Mutating a minibinder against the flagellar secretion chaperone FliS

Target, FliS from Actinomycetota: MSSYAAPRAARDAYRDNAVLTASPAGLVVMLYDGIGRFLRQAAAAMEDGDRATASARMQRAEAIISELQVTLDHERGGEISGRLAEIYGFWRRHLDAARVEQDPTKLRHVISQAAELRGAFAAISG

Starting binder, 93 residues: SSSSEVRSLLRRSAAFRNLAQEFLNIRASLVPGSPNYEEKMKLLEEIAEELEKRAAELFEEFKELIKNADDDDKDELLIAAARFLRAFAAFMR

Structure prediction before any mutation:
Amino acid sequence: MSSYAAPRAARDAYRDNAVLTASPAGLVVMLYDGIGRFLRQAAAAMEDGDRATASARMQRAEAIISELQVTLDHERGGEISGRLAEIYGFWRRHLDAARVEQDPTKLRHVISQAAELRGAFAAISG
Amino acid sequence: SSSSEVRSLLRRSAAFRNLAQEFLNIRASLVPGSPNYEEKMKLLEEIAEELEKRAAELFEEFKELIKNADDDDKDELLIAAARFLRAFAAFMR
Repeated sequence: MSSYAAPRAARDAYRDNAVLTASPAGLVVMLYDGIGRFLRQAAAAMEDGDRATASARMQRAEAIISELQVTLDHERGGEISGRLAEIYGFWRRHLDAARVEQDPTKLRHVISQAAELRGAFAAISG
Repeated sequence: SSSSEVRSLLRRSAAFRNLAQEFLNIRASLVPGSPNYEEKMKLLEEIAEELEKRAAELFEEFKELIKNADDDDKDELLIAAARFLRAFAAFMR
């Protein structure tokens, strides 16, 4: 039977050690900043009435969100990975609503949450 | 950062994603007992070693260039970095 799961869980505390992989948390911080960047651009475009630019910028943010969601390791991340998946799901739904409504306030809501999560990852990375 | 450094990083990150996909394809094709099983296992080990080496370099380069890039380059680098992270995570699974 599998002692594999128990020793693996103990070795996962090892993730704070940067021995085998370069600082993934540092790159995640930059990706959250990127989401904020693209959504601020989209909000400005909405305020200018430029729906096409707003949509293109939102698609860039959505691409980053999609990559982050697929990156989640639910086996090793446990409750935290589940909470992040819920947040990313909310972001996607909120962005969909913002696009239909052309509502920049919904974009700013996601920007604010990304900034909060960014802070948590920055504390871990460094 | 120069345009040349950004273009080089973008090319190498795309090459990493292609090689990671090749790794995943070969791994998915493994059939224990097949005539080419050992050959595939050796190839996977060689590719994994190369992917690990490239990943270490790419993580540091993305962080450095995104930090210093102008607006146009930063947009491209951010998308490429997200795709790189996903490819790396898929390889590590």

The site is mostly helical. The target's P24, G26, L27, M30, L31, G34, F38 and I64 form a nonpolar surface, bordered by charged R37, R60 and E67 and by V70 and T71. The starting binder meets it with its second and third helices.

All structures and effects on binding here are computed, not measured. Each variant mutates the baseline, the best binder so far, and is compared with it.

1. Q: Is L78→I predicted to improve binding, or is it a liability? A: It is a severe liability. In helix 3, L78 rests on the target's G34 and F38, whereas the isoleucine variant cannot be placed reliably. Glycine leaves a hollow that leucine may fill better than a side chain branching next to the backbone.

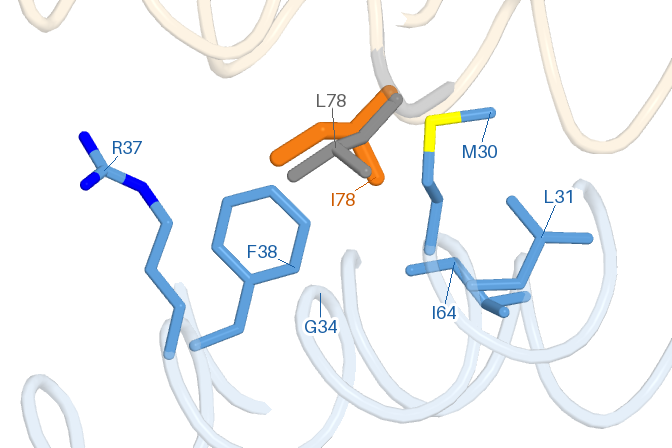
L78→I near the target's G34 and F38, with the old side chain gray, the new one orange and target residues blue. Throughout, dashed lines are the polar contacts of just the one model drawn; only those that persist from model to model count as bonds in the text.

2. Q: What is the expected effect of K63→F with A82→M? A: Binding is expected to fall sharply. K63 in helix 2 lies over the target's G26 and M30, and A82 in helix 3 sits among the target's L31, I64 and E67. The variant has no dependable bound model. Crowding is plausible, but either mutation could be responsible.

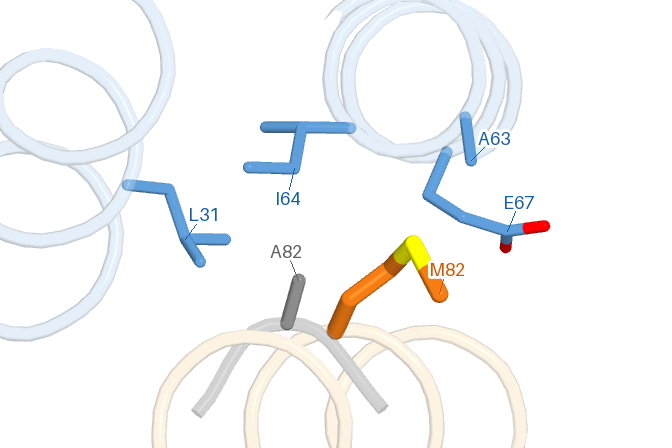
A82→M among the target's L31, A63, I64 and E67.

3. Q: Do D71→Y and A82→L favour or disfavour predicted binding? A: They strongly disfavour it, and the binding mode becomes uncertain. Tyrosine cannot keep the salt bridge from D71, in helix 3, to the target's R37. Leucine again puts bulk where alanine fits. Neither effect is isolated.

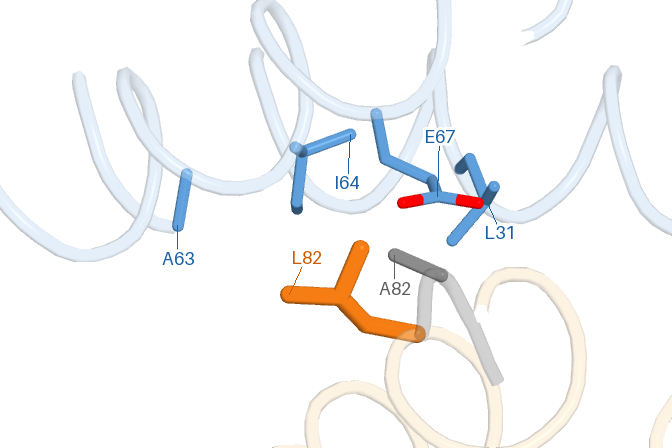
A82→L among the target's L31, A63, I64 and E67.

4. Q: Is I66→V with D71→L a favourable change in the model? A: No, it is unfavourable. In helix 2, valine still touches the target's M30. Leucine keeps the backbone hydrogen bond to the target's R37 but loses the salt bridge, the likelier cost. The binder's L85 also gains the target's L27, while its K63 leaves the target's G26.

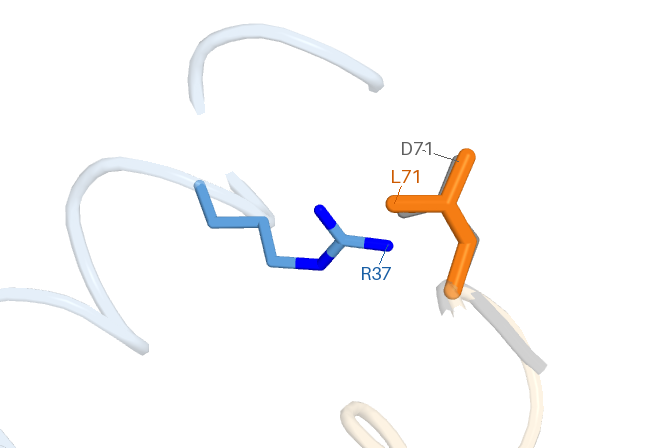
D71→L beside the target's R37.

5. Q: Are K63→F and R86→L tolerated without loss of predicted affinity? A: No, much is lost, and no convincing complex emerges. R86 in helix 3 lies against the target's V70 and pairs with the target's E67, a charge that leucine cannot match. K63→F has now appeared in two poor variants, though never alone.

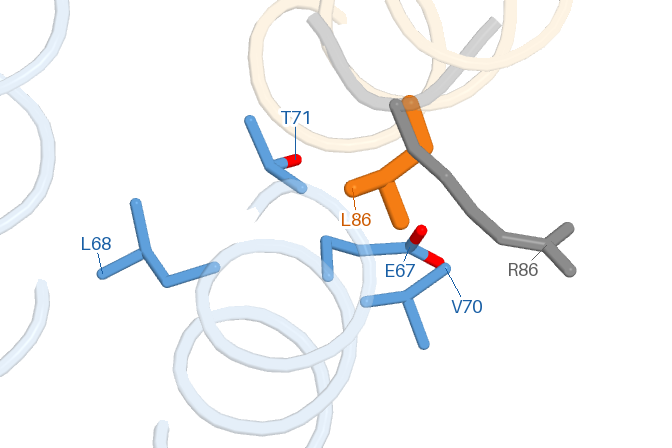
R86→L near the target's E67, V70 and T71.

6. Q: Should L85→I improve modelled binding, or be a liability? A: Neither; it is about neutral. The binder shifts, and this helix 3 residue trades the target's T71 for L27 and L31. The binder's F62 and K63 also reach the target's L27. One set of nonpolar contacts seems to substitute for another. The baseline keeps leucine.

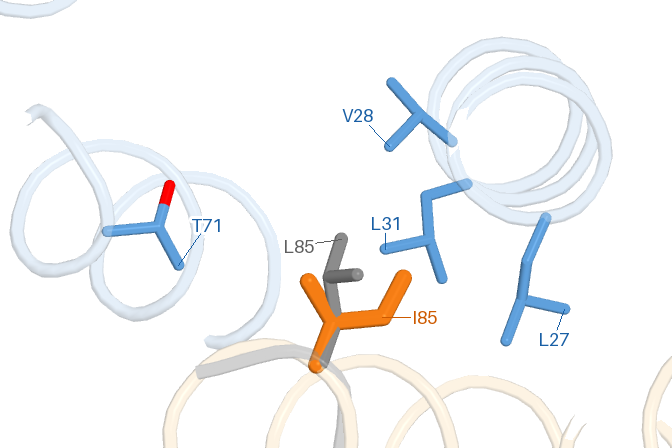
L85→I with the target's L27, L31 and T71.

7. Q: How are D71→E and F84→L expected to affect binding? A: They are expected to diminish it greatly. Glutamate preserves the salt bridge to the target's R37, but the backbone hydrogen bond disappears. In helix 3, leucine loses the hold that F84 has on the target's L27. Both the acid's length and the ring's reach may matter.

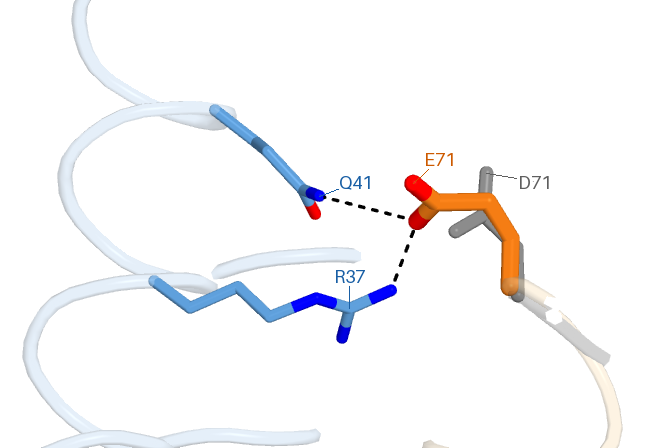
D71→E near the target's R37 and Q41.

8. Q: Does the model favour or disfavour A81→K? A: It strongly disfavours it. A81 in helix 3 sits against the target's L27, and with lysine there is no trustworthy bound arrangement. A long, charged side chain probably finds neither room nor a partner on this nonpolar surface.

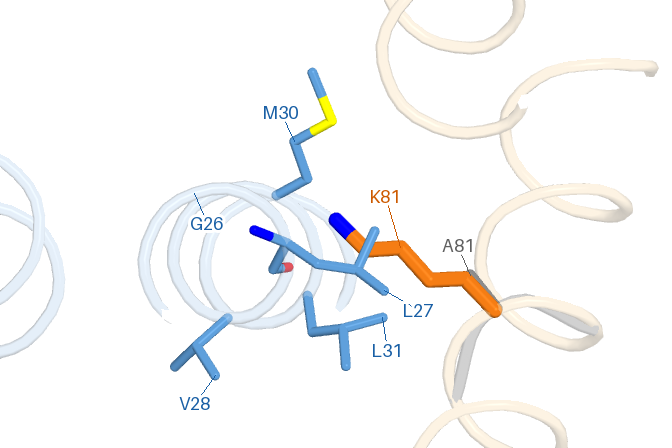
A81→K near the target's L27, M30 and L31.

9. Q: Is I66→V with K67→E predicted to be favourable? A: It is roughly neutral and is not kept. Valine holds on to the target's M30, which neighbouring K67 only grazes and glutamate does not steadily reach. The binder's K63 and A81 lose contacts, while its L85 gains the target's L27. Valine's apparent harmlessness points to D71→L as the problem in variant 4.

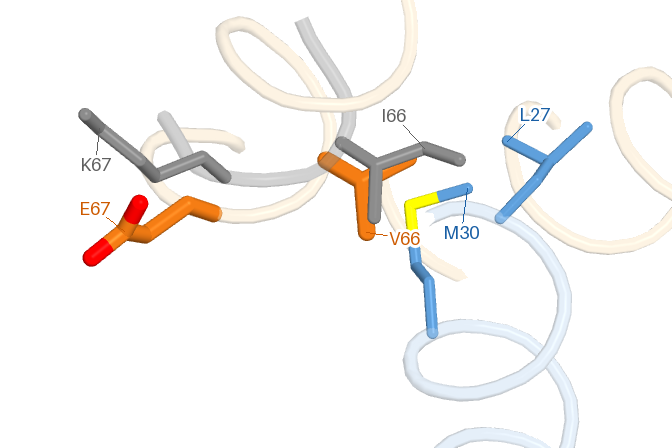
I66→V and K67→E near the target's L27 and M30.

10. Q: Does predicted affinity survive K63→N with F88→N? A: No, it drops steeply. Asparagine at 63 still meets the target's M30 but no longer G26. Position 88 in helix 3 has no lasting target contact before or after. The contacts hardly explain so large a loss; removing the aromatic ring might unsettle the binder itself.

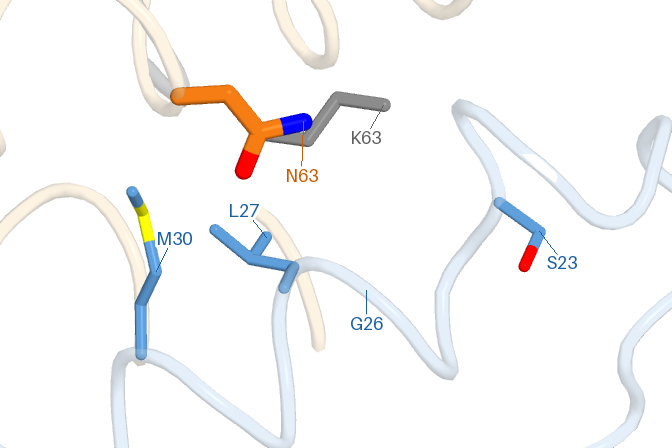
K63→N near the target's S23, G26, L27 and M30.

11. Q: Is A82→G with A89→I a predicted improvement or a liability? A: Neither, so the baseline stands. Glycine only brushes the target's L31 and E67 and loses I64. Isoleucine at 89, in helix 3, meets the target's T71 as alanine does. The binder's L85 leaves that threonine, while its R93 gains a hydrogen bond to the threonine's backbone. Position 82 seems to accept shrinking more readily than growth.

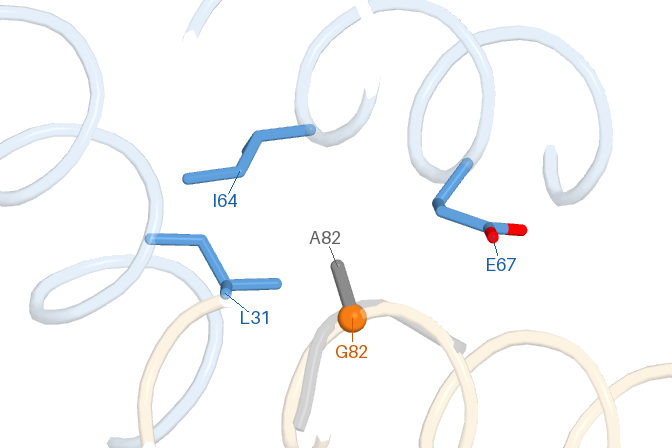
A82→G beside the target's L31, I64 and E67.

12. Q: What effect is expected from A56→P? A: It is expected to enhance binding, and becomes the baseline. Neither residue at this helix 2 position steadily touches the target. Elsewhere, the binder's R83 gains a salt bridge to the target's E67, and its R93 a hydrogen bond to the target's T71 backbone. Proline may act indirectly by bending the helix.

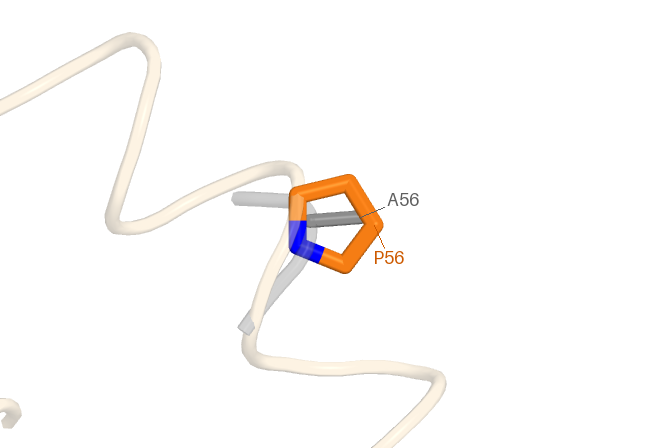
A56→P, with no target residue near enough to be drawn.

13. Q: Do A48→N and E52→L favour or disfavour modelled binding? A: They favour it, and both are carried forward. In helix 2, A48 makes no regular contact and E52 merely skims the target's Y14. Asparagine now hydrogen-bonds to the target's R11 and P7 backbone, while leucine nestles against the target's A10, R11 and Y14. The binder's F23, R27 and Y37 also gain contacts with the target's N-terminal segment. This wider interface probably explains the gain, though the two mutations' shares are unknown.

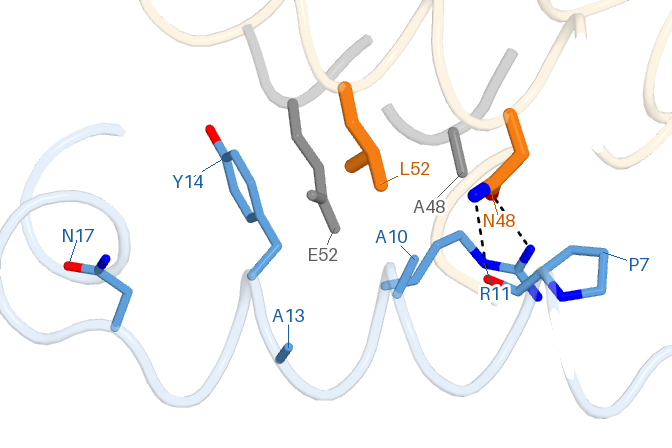
A48→N and E52→L beside the target's P7, A10, R11 and Y14.

14. Q: Is K63→I with A90→L computed to be a favourable change? A: Yes, and both join the baseline. Isoleucine keeps the target's G26, L27 and M30, which lysine touches by this stage, and adds S23. A compact hydrocarbon plausibly suits this patch better than the ring or amide tried earlier. In helix 3, leucine reaches the target's V70, which alanine does not, so either mutation could drive the gain. The binder's L44 picks up the target's Y4, while its Y37 and R83 each lose a contact.

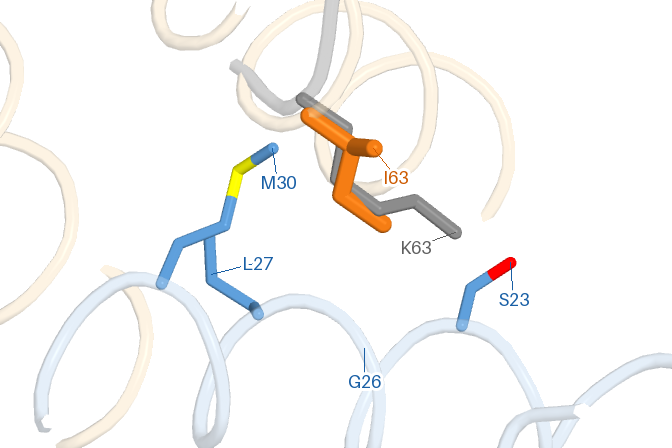
K63→I against the target's S23, G26, L27 and M30.

15. Q: Can L52→M and K67→F be made without losing predicted affinity? A: No, affinity falls. Methionine gives up leucine's contacts with the target's A10, R11 and Y14, and the binder's F23 and M41 lose the target's R11 and Y4. Position 67 touches the target's M30 either way. The loosened N-terminal segment suggests that position 52 is the cause, without proving it.

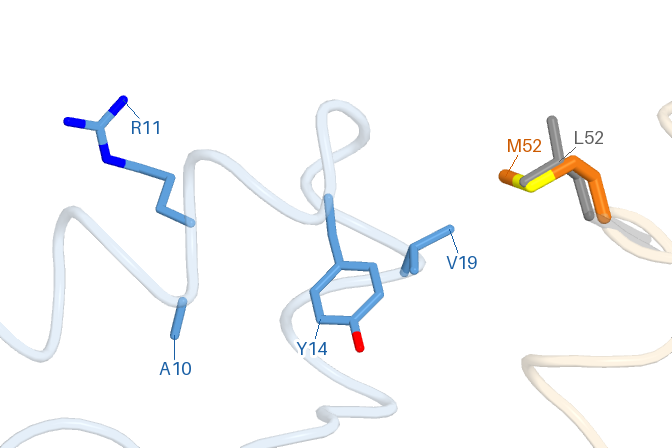
L52→M near the target's A10, R11 and Y14.

16. Q: Is D75→N predicted to help binding or to be a liability? A: It is a liability. D75 in helix 3 forms salt bridges with the target's R37 and R60. Asparagine stays against the target's F38 but offers only a hydrogen bond to R37, and the binder's L44 loses the target's Y4. With shape nearly unchanged, the missing charge is the likely reason.

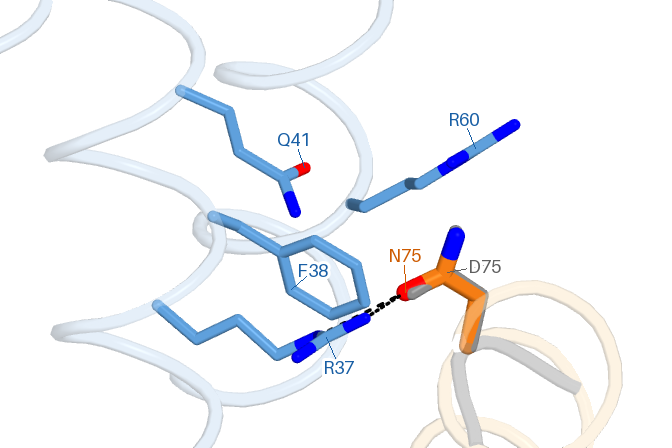
D75→N among the target's R37, F38 and R60.

17. Q: What is the expected effect of N48→A with R93→L? A: Binding is expected to weaken. Alanine forfeits both of asparagine's hydrogen bonds and scarcely reaches the target's P7. At the binder's tail, leucine still touches the target's D73 but lacks arginine's hydrogen bonds to the target's V70 and L72 backbone. The binder's L44 also leaves the target's Y4. Either set of lost bonds could account for the decline.

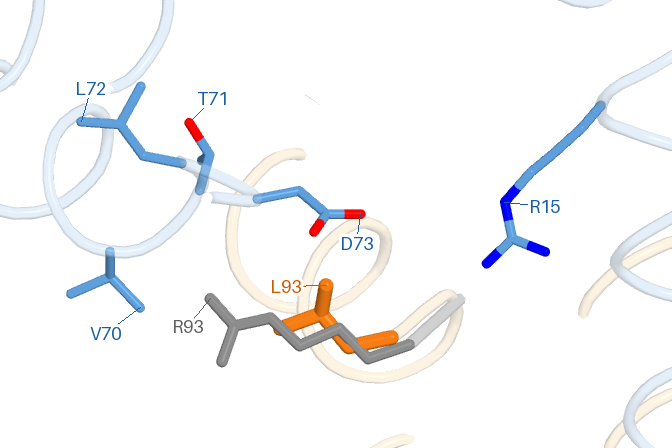
R93→L near the target's V70, L72 and D73.

The best design is variant 14, carrying A48→N, E52→L, A56→P, K63→I and A90→L. Its modelled interface is confident, and it is predicted to bind far better than the starting binder.

Final sequence: SSSSEVRSLLRRSAAFRNLAQEFLNIRASLVPGSPNYEEKMKLLEEINEELLKRAPELFEEFIELIKNADDDDKDELLIAAARFLRAFALFMR

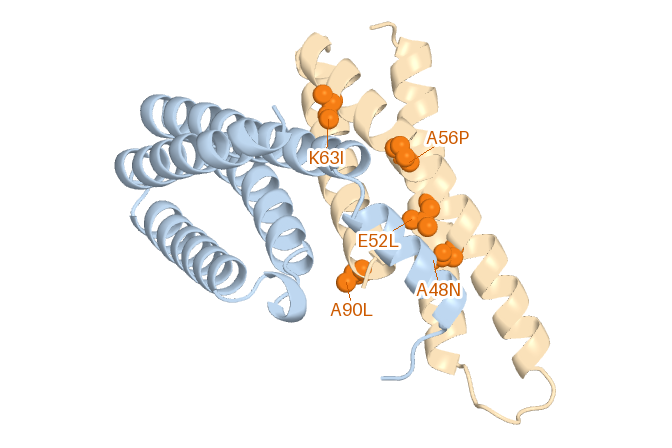
The final complex, with the target pale blue, the binder pale orange and the mutated side chains as orange spheres.

On the target's central nonpolar surface, the predictions favour closely fitted binder side chains: leucine at 78, small residues at 81 and 82, and F59, I63 and F84 around the target's L27. At the edges, they favour aspartates at 71 and 75 facing the target's arginines, R86 opposite the target's E67, L90 on the target's V70, and R93 bonding to the nearby target backbone. They also favour engaging the target's N-terminal helix through polar N48 and nonpolar L52, along with P56, which in the final model touches the target's Y14 and L20.

Binder positions 66, 85 and 89 appear more forgiving. The predictions argue most directly against isoleucine at 78, lysine at 81 and removing the charge at 75. Bulk at 82, phenylalanine or asparagine at 63, and replacing D71, F84 or F88 also look best avoided, though that evidence comes only from paired mutations.